The target is small nuclear ribonucleoprotein E from Albugo laibachii Nc14: MSTRVQKPMTQPINLMFRFLQNKARVQIWLYEQTQTRIEGRIMGFDEYMNIVLDEAEEVDVKKAKRAPLGRILLKGDTITLMMSIDGSTRA

The starting binder is a nanobody, numbered sequentially along its chain: QVQLQESGGGLVQPGGSLRLSCAASGSNPSITQNGWYRQAPGKQRELVAAILPDGRAGYADSVKGRFTISRDNAKNTVYLQMNSLKPEDTAVYYCTALILSEIESYWGQGTQVTVSS

Folding the sequences together gives this model.
């Protein structure tokens, strides 16, 4: 077992700002929870990819069920993958 | 809890410059993202620029190279330097502040920028 220290974002910052700019709804895959996804609209973020999501939902992939979460903070060290799900990838 | 006050808007000729200021007052110095949005008449509000605590910034394509966002932490103030202004930049400009620990985003009342001969 290891303790993880948060590290600054190394991805191009423009991608994160484009998600914010487009008000994109994103799907987020969690580090140790492969059967649960988080969806939501990005409201803002910091340099460590801690992200505030609005209108967030918890998605159970196996049971195809959704539970509303409202507005949440998602810690950057729990995120494996993030993708836009509204079909729009360019402004 | 956080109050944002924009200033520096006005009427300017094409090619001119303006510097907008957004002073934060109230309680929380732990602002984690500042932004500038604008809304022209009949259009949706759009993000113009945003800045992180470490100084990295992002810009809309329409303003890249002309606008610069900056932050003075000692004064709790964020700025938008707008150079080479065009009529298309005419809008009400709003500043924002995100405070992650509160999961809250705050907005100012807006300041008018008009670019016209």
């Amino acid at each position: 077992m290891s303790t993880r220290v948060q590290k600054p974002m190394t991805q191009p910052i423009n991608l994160m700002f484009r998600f914010l700019q487009n008000k994109a709804r994103v799907q987020i895959w969690l580090y140790e929870q492969t059967q649960t996804r988080i969806e939501g609209r990005i409201m803002g973020f910091d340099e460590y990819m801690n992200i505030v999501l609005d209108e967030a939902e918890e998605v159970d992939v196996k049971k195809a069920k959704r539970a509303p979460l409202g507005r949440i903070l998602l810690k950057g060290d729990t995120i494996t993958l993030m993708m836009s799900i509204d079909g729009s990838t360019r402004a | 809890q956080v109050q944002l006050q924009e200033s520096g808007g006005g009427l300017v000729q094409p090619g001119g410059s303006l510097r907008l200021s957004c002073a934060a007052s109230g309680s929380n110095p732990s602002i984690t993202q500042n932004g500038w949005y604008r809304q022209a008449p009949g259009k949706q509000r759009e993000l113009v620029a945003a800045i992180l605590p470490d100084g990295r910034a992002g810009y809309a394509d329409s303003v890249k190279g002309r606008f610069t966002i900056s932050r003075d932490n000692a004064k709790n103030t964020v700025y938008l330097q707008m150079n080479s202004l065009k009529p298309e930049d005419t809008a009400v400009y709003y500043c924002t502040a995100l405070i992650l620990s509160e999961i809250e985003s705050y907005w100012g009342q807006g300041t008018q920028v008009t670019v016209s001969s």

All structures and binding effects here are predicted by computation, not measured.

In the starting binder, Arg56 hydrogen-bonds to the backbone of target Met9, Leu98 rests on target Gly44, and Ile103 meets target Val52, Arg71 and Leu73. What does R56Q+L98G+I103V do? The modelled interface deteriorates, so the start remains the reference, the best design so far. No reliable pose emerges; trimming two hydrophobic CDR3 side chains may cost too much buried surface.

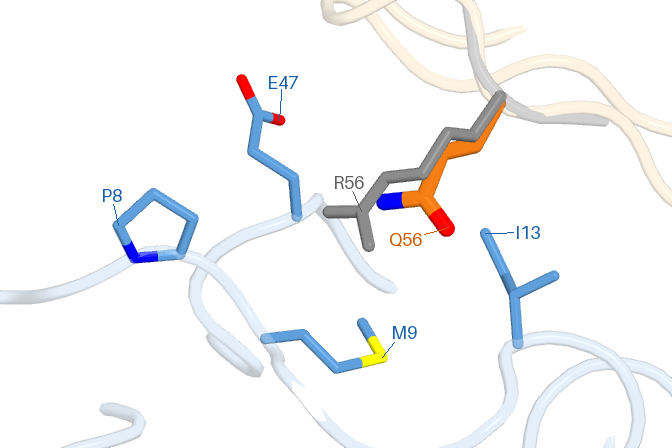
R56Q overlaid on the earlier pose near target Met9 and Glu47, with the old side chain gray, the new orange and target residues blue. Throughout, dashed lines are the polar contacts of just the one model drawn; the text counts only contacts that most of the models share.

Binder Gln33, in CDR1, hydrogen-bonds to the backbone of target Phe45. How does Q33M fare? It is expected to be a much stronger binder and becomes the reference. Methionine packs against target Leu20 and Phe45, while binder Leu98 gains target Val52. These oily surroundings apparently reward hydrophobic packing more than a hydrogen bond.

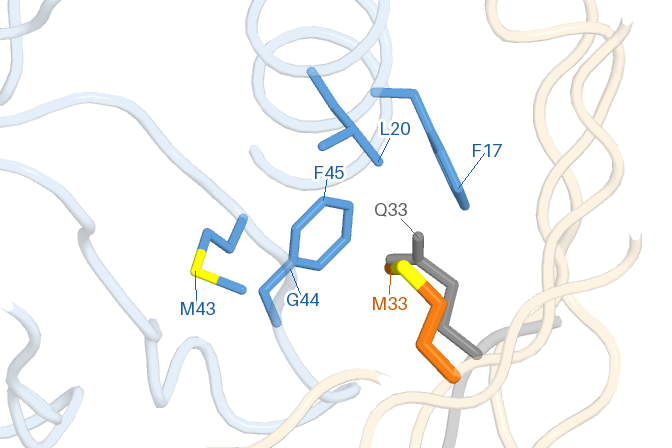
Q33M with target Phe17, Leu20 and Phe45.

What if P53H replaces the CDR2 proline lying against target Glu47? The score is about level, and the reference stands. Histidine only grazes Glu47, suggesting that this contact matters little.

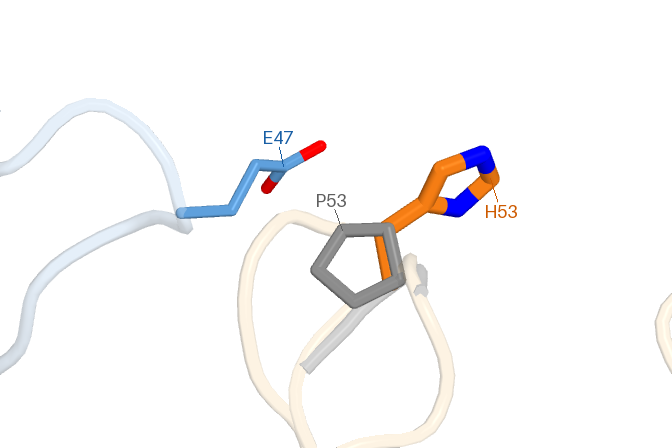
P53H beside target Glu47.

Binder Thr32 touches target Asp46, Gly55 has no steady partner, and Leu98 covers target Gly44 and Val52. How does T32W+G55P+L98Y compare? This trial is far inferior by the score. Tryptophan spreads across the target from Gly44 to Val52 and tyrosine adds Met43, but the binder's Leu100 loses target Asp46 and its Arg45 loses a backbone hydrogen bond to target Lys23. Crowding or a proline-strained loop could be responsible.

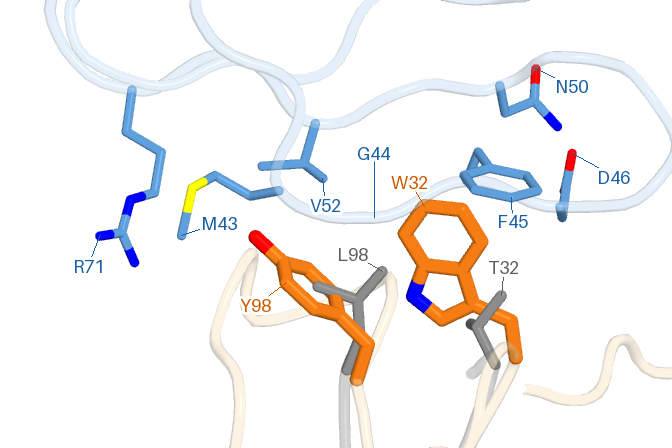
L98Y and T32W with target Gly44, Asp46 and Val52.

What follows from A50E+L100S+I103E, where the original side chains touch target Phe17, Asp46 and the Val52/Arg71/Leu73 patch, respectively? A much weaker binder is expected, and no dependable pose is found. Polar groups facing largely hydrophobic surfaces probably shed water without compensation.

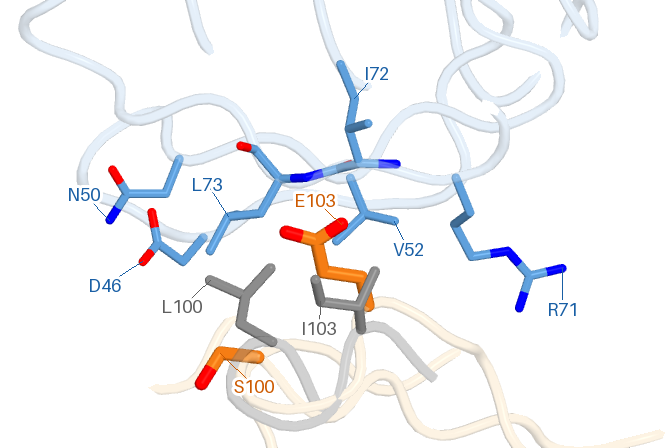
I103E and L100S overlaid on the earlier pose near target Asp46, Val52 and Leu73.

Binder Leu100 leans on target Asp46. Does L100F make a difference? The modelled interface is about as good as before, and the swap is not kept. The ring also reaches target Phe45, Asn50, Val52 and Leu73, so wider contact need not bring a gain.

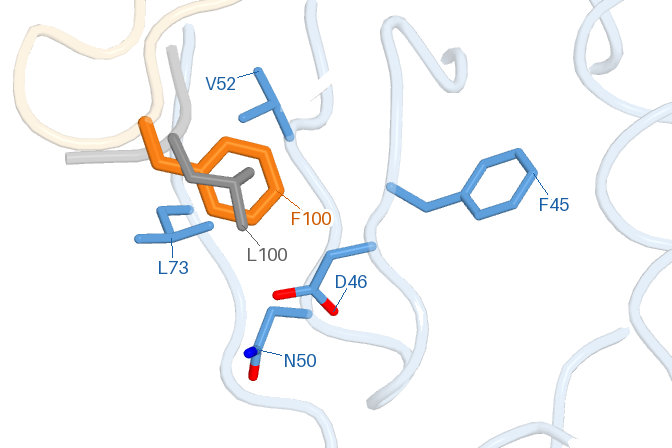
L100F with target Asp46, Asn50, Val52 and Leu73.

Binder Arg56 brushes several target residues, including Ile13, Gly58 skims target Phe17, and Leu98 lies on target Gly44 and Val52. What comes of R56L+G58S+L98P? The design is far inferior by the score, with no trustworthy pose. Proline may distort CDR3, although the three effects cannot be separated.

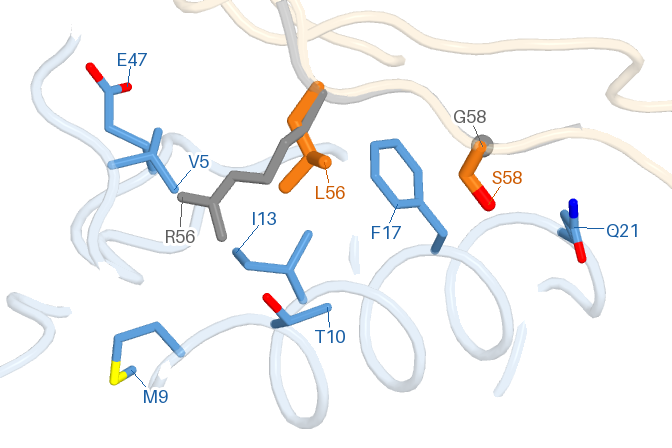
R56L and G58S overlaid on the earlier pose near target Ile13 and Phe17.

In CDR2, Leu52 nestles among target Ile13, Phe17, Phe45, Asp46 and Glu47. What happens with L52K? It is expected to be a much weaker binder, and its placement is uncertain. Despite the nearby acids, this site seems to need hydrophobic packing, and burying a charge is costly.

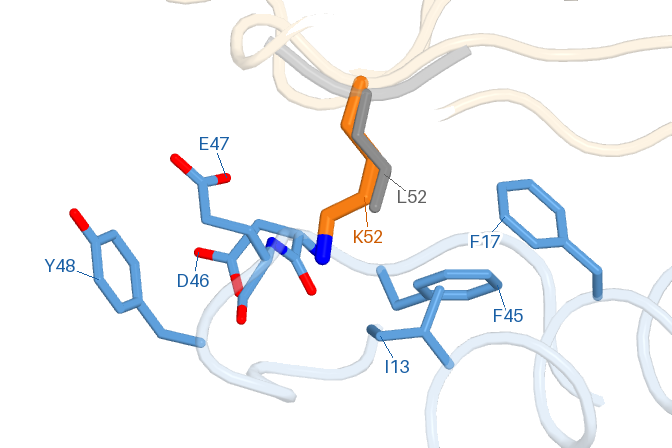
L52K overlaid on the earlier pose among target Ile13, Phe17, Phe45 and Glu47.

How about L52E+D54E+R56M, which alters that same leucine, the Asp54 resting on target Glu47, and the lightly engaged Arg56? The modelled interface deteriorates sharply. Met56 packs on target Ile13, but both new glutamates sit near Glu47 and the leucine's packing is gone. Repulsion probably compounds that loss.

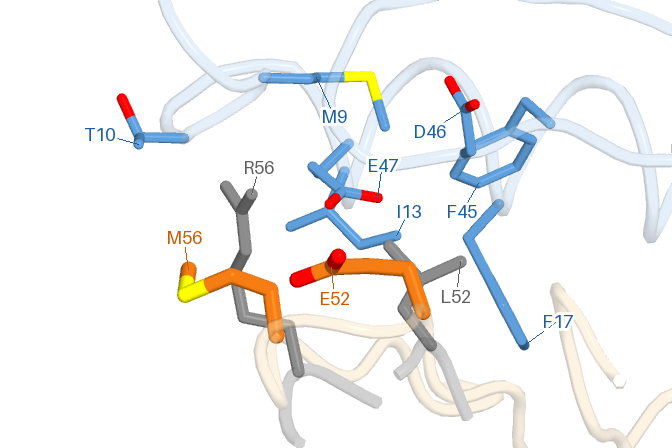
L52E and R56M with target Ile13, Phe17 and Glu47.

Does L100I, a branched alternative to the leucine on target Asp46, change anything? Predicted binding is essentially unchanged, and the reference stays. Isoleucine adds target Asn50, Val52 and Leu73. As with phenylalanine, the site appears tolerant of different hydrophobic shapes.

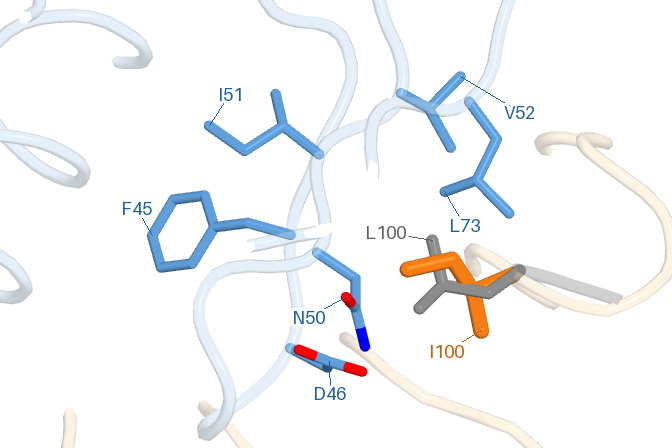
L100I with target Asp46, Asn50, Val52 and Leu73.

Binder Leu98 contacts target Gly44 and Val52, and Ile103 contacts target Val52, Arg71 and Leu73. Where does L98F+I103R land? It is superior by the score and becomes the reference. Phenylalanine covers target Met43, Gly44, Phe45 and Val52, plausibly because glycine leaves room for a flat ring. Arg103 still packs on Val52 and Arg71 and forms hydrogen bonds involving its own backbone and that of Arg71. Either swap could contribute.

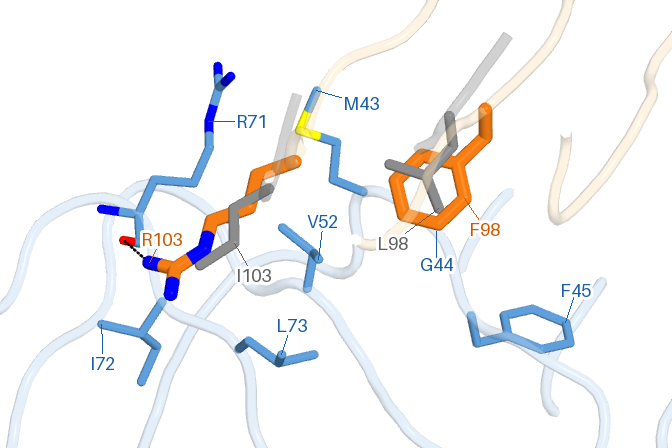
I103R and L98F with target Gly44, Val52 and Arg71.

Binder Arg56 now hydrogen-bonds to the backbone of target Glu47. What does R56K+F98L+R103I do, changing it while reversing both CDR3 swaps? A weaker binder is expected. Lysine makes only glancing contact, Leu98 gives up target Met43 and Phe45, and Ile103 lacks the bonds to target Arg71, all plausible costs.

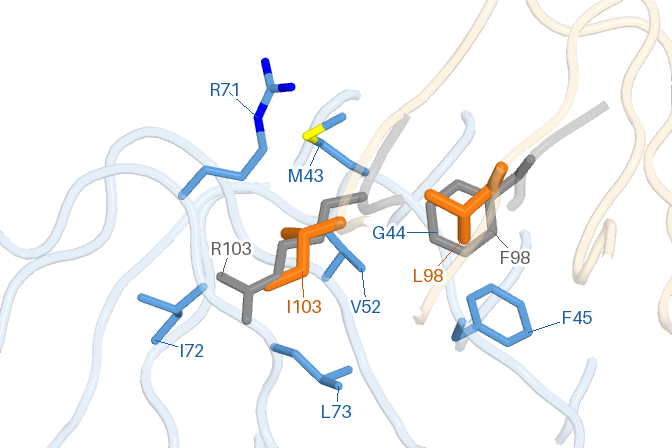
R103I and F98L with target Met43, Phe45 and Arg71.

Binder Pro53 rests on target Glu47, Asp54 grazes it, and Gly58 hardly reaches target Asn14 and Phe17. What is the effect of P53G+D54N+G58Y? The modelled interface improves, making this the reference. Tyrosine lies along the target helix at Phe17, Arg18 and Gln21, hydrogen-bonding to the last. Asn54 packs on Glu47 without a like charge, and binder Arg56 switches its hydrogen bond to Asn14. Added helix coverage and reduced repulsion may both help.

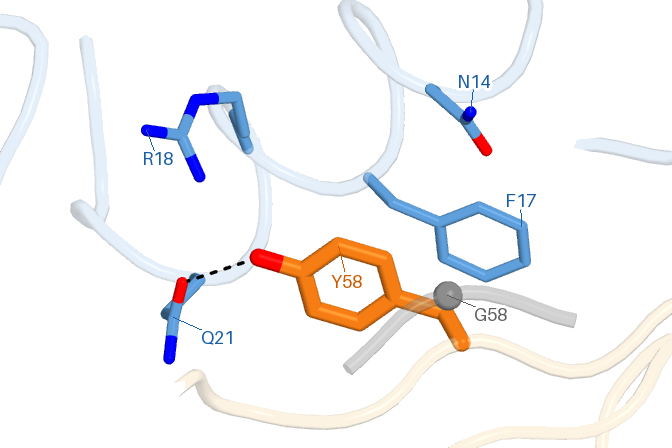
G58Y with target Phe17, Arg18 and Gln21.

Binder Ala50 touches target Phe17. Does A50P matter? The score hardly moves, and alanine is retained. Proline keeps the contact, suggesting that either small nonpolar residue fits.

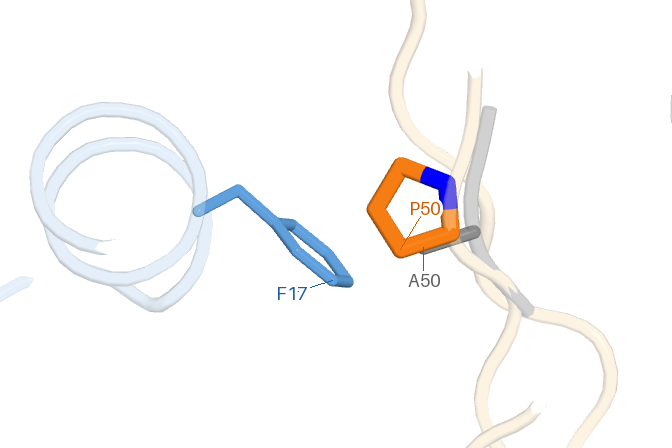
A50P beside target Phe17.

Binder Leu52 fills its site beside target Ile13 and Phe17, Glu104 forms a salt bridge with target Arg71, and Ser105 skims target Met43. How does L52P+E104Q+S105R perform? It is expected to be a far weaker binder. Proline retains only target Phe45 and Asp46, the salt bridge disappears, and Arg105 adds little. Both losses probably count.

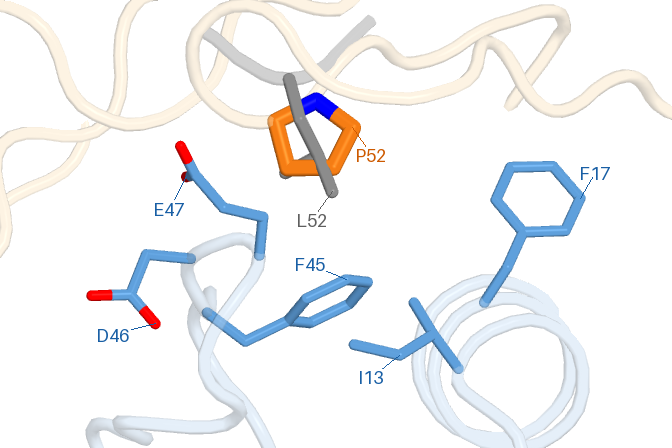
L52P with target Ile13, Phe17, Phe45 and Asp46.

In CDR3, Phe98 covers target Met43 to Phe45 and Val52, Leu100 meets target Asn50 and Leu73, and Arg103 holds target Val52 and Arg71. What results from F98P+L100W+R103G? The modelled interface deteriorates greatly, and the binder shifts. Tryptophan moves onto target Gly44, Phe45, Asp46 and Val52, but Pro98 and Gly103 scarcely engage and binder Glu104 loses its salt bridge. One large ring apparently cannot replace these anchors.

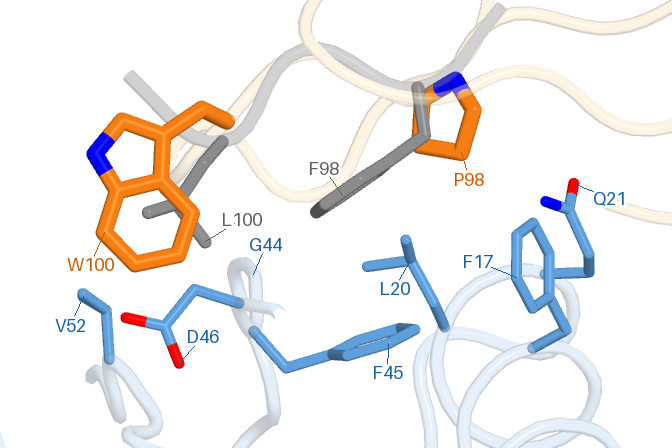
L100W and F98P near target Gly44, Phe45 and Val52, with the old binder overlaid on the new pose.

What does F98L do alone, replacing the ring on target Met43, Gly44, Phe45 and Val52? It is inferior by the score. Of those four, leucine keeps only Gly44. This trial isolates the phenylalanine's benefit, which likely comes from broader coverage of the strands.

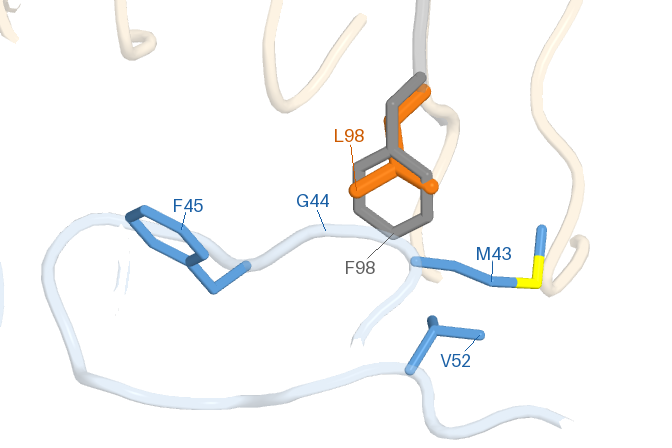
F98L with target Met43, Gly44, Phe45 and Val52.

Binder Arg56 engages target Ile13 and Asn14, and Tyr58 engages target Phe17, Arg18 and Gln21. How does R56D+Y58I turn out? The two designs are roughly tied by the score, and the reference holds. Aspartate has no steady partner, but isoleucine packs on Ile13 and Phe17, and new backbone hydrogen bonds link binder Leu47 to target Gln21 and binder Asn54 to target Glu47. These may compensate; neither old side chain seems indispensable.

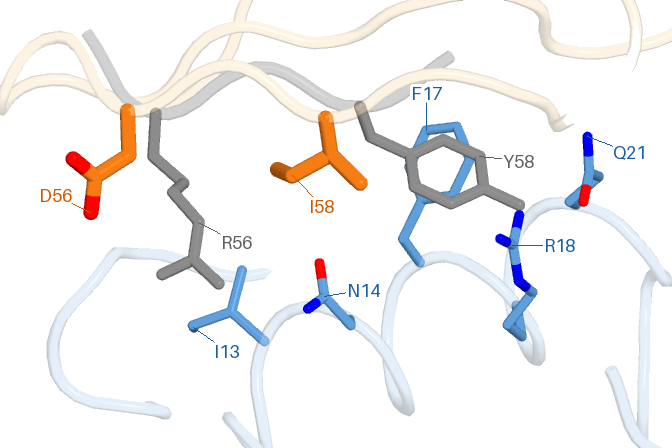
Y58I and R56D with target Ile13, Asn14, Phe17 and Gln21.

Binder Gly53 grazes target Glu47, Arg56 bonds to target Asn14, and Phe98 spans the target strands around Gly44. What about G53T+R56K+F98R? A much weaker binder is expected. Threonine adds little and lysine has no lasting contact. Arg98 hydrogen-bonds to the backbone of target Met43 but gives up most of the ring's packing and approaches the like-charged target Arg71, a probable penalty.

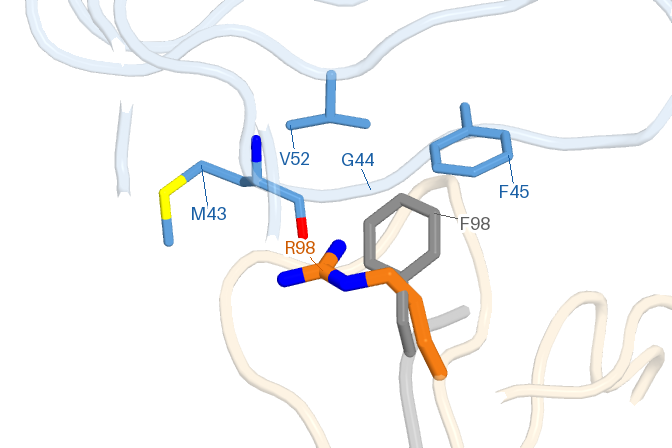
F98R with target Met43, Gly44, Phe45 and Val52.

The best design overall carries Q33M+P53G+D54N+G58Y+L98F+I103R. It is far superior to the start by the score, and its interface is predicted with confidence.

Its sequence is: QVQLQESGGGLVQPGGSLRLSCAASGSNPSITMNGWYRQAPGKQRELVAAILGNGRAYYADSVKGRFTISRDNAKNTVYLQMNSLKPEDTAVYYCTAFILSERESYWGQGTQVTVSS

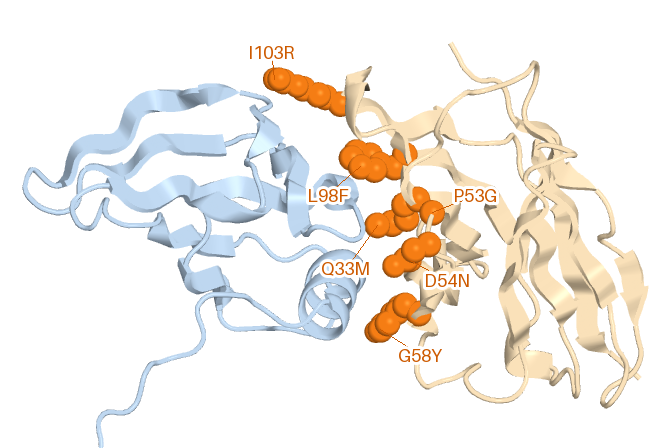
The final complex, with the target pale blue, the binder pale orange and side chains that differ from the start as orange spheres.

The predictions favor three hydrophobic anchors on the binder: Met33 against target Phe17, Leu20 and Phe45; Leu52 between target Ile13, Phe17 and Phe45; and Phe98 across target Met43 to Phe45 and Val52. Single swaps support each.

Around them, the models accept leucine, isoleucine or phenylalanine at binder position 100 and alanine or proline at 50, while 53 and 56 appear more flexible. Binder Tyr58 on the helix, neutral Asn54 beside target Glu47, and Arg103 next to the Glu104 salt bridge with target Arg71 belong to the favored design, though none is tested alone.

The predictions disfavor charge at binder position 52 and, on the evidence of combined swaps, proline at 52 or 98, glycine or arginine at 98, and polar replacements at 50, 100 and 103 together. Additional contacts alone do not guarantee a gain, particularly when an anchor is sacrificed to make them.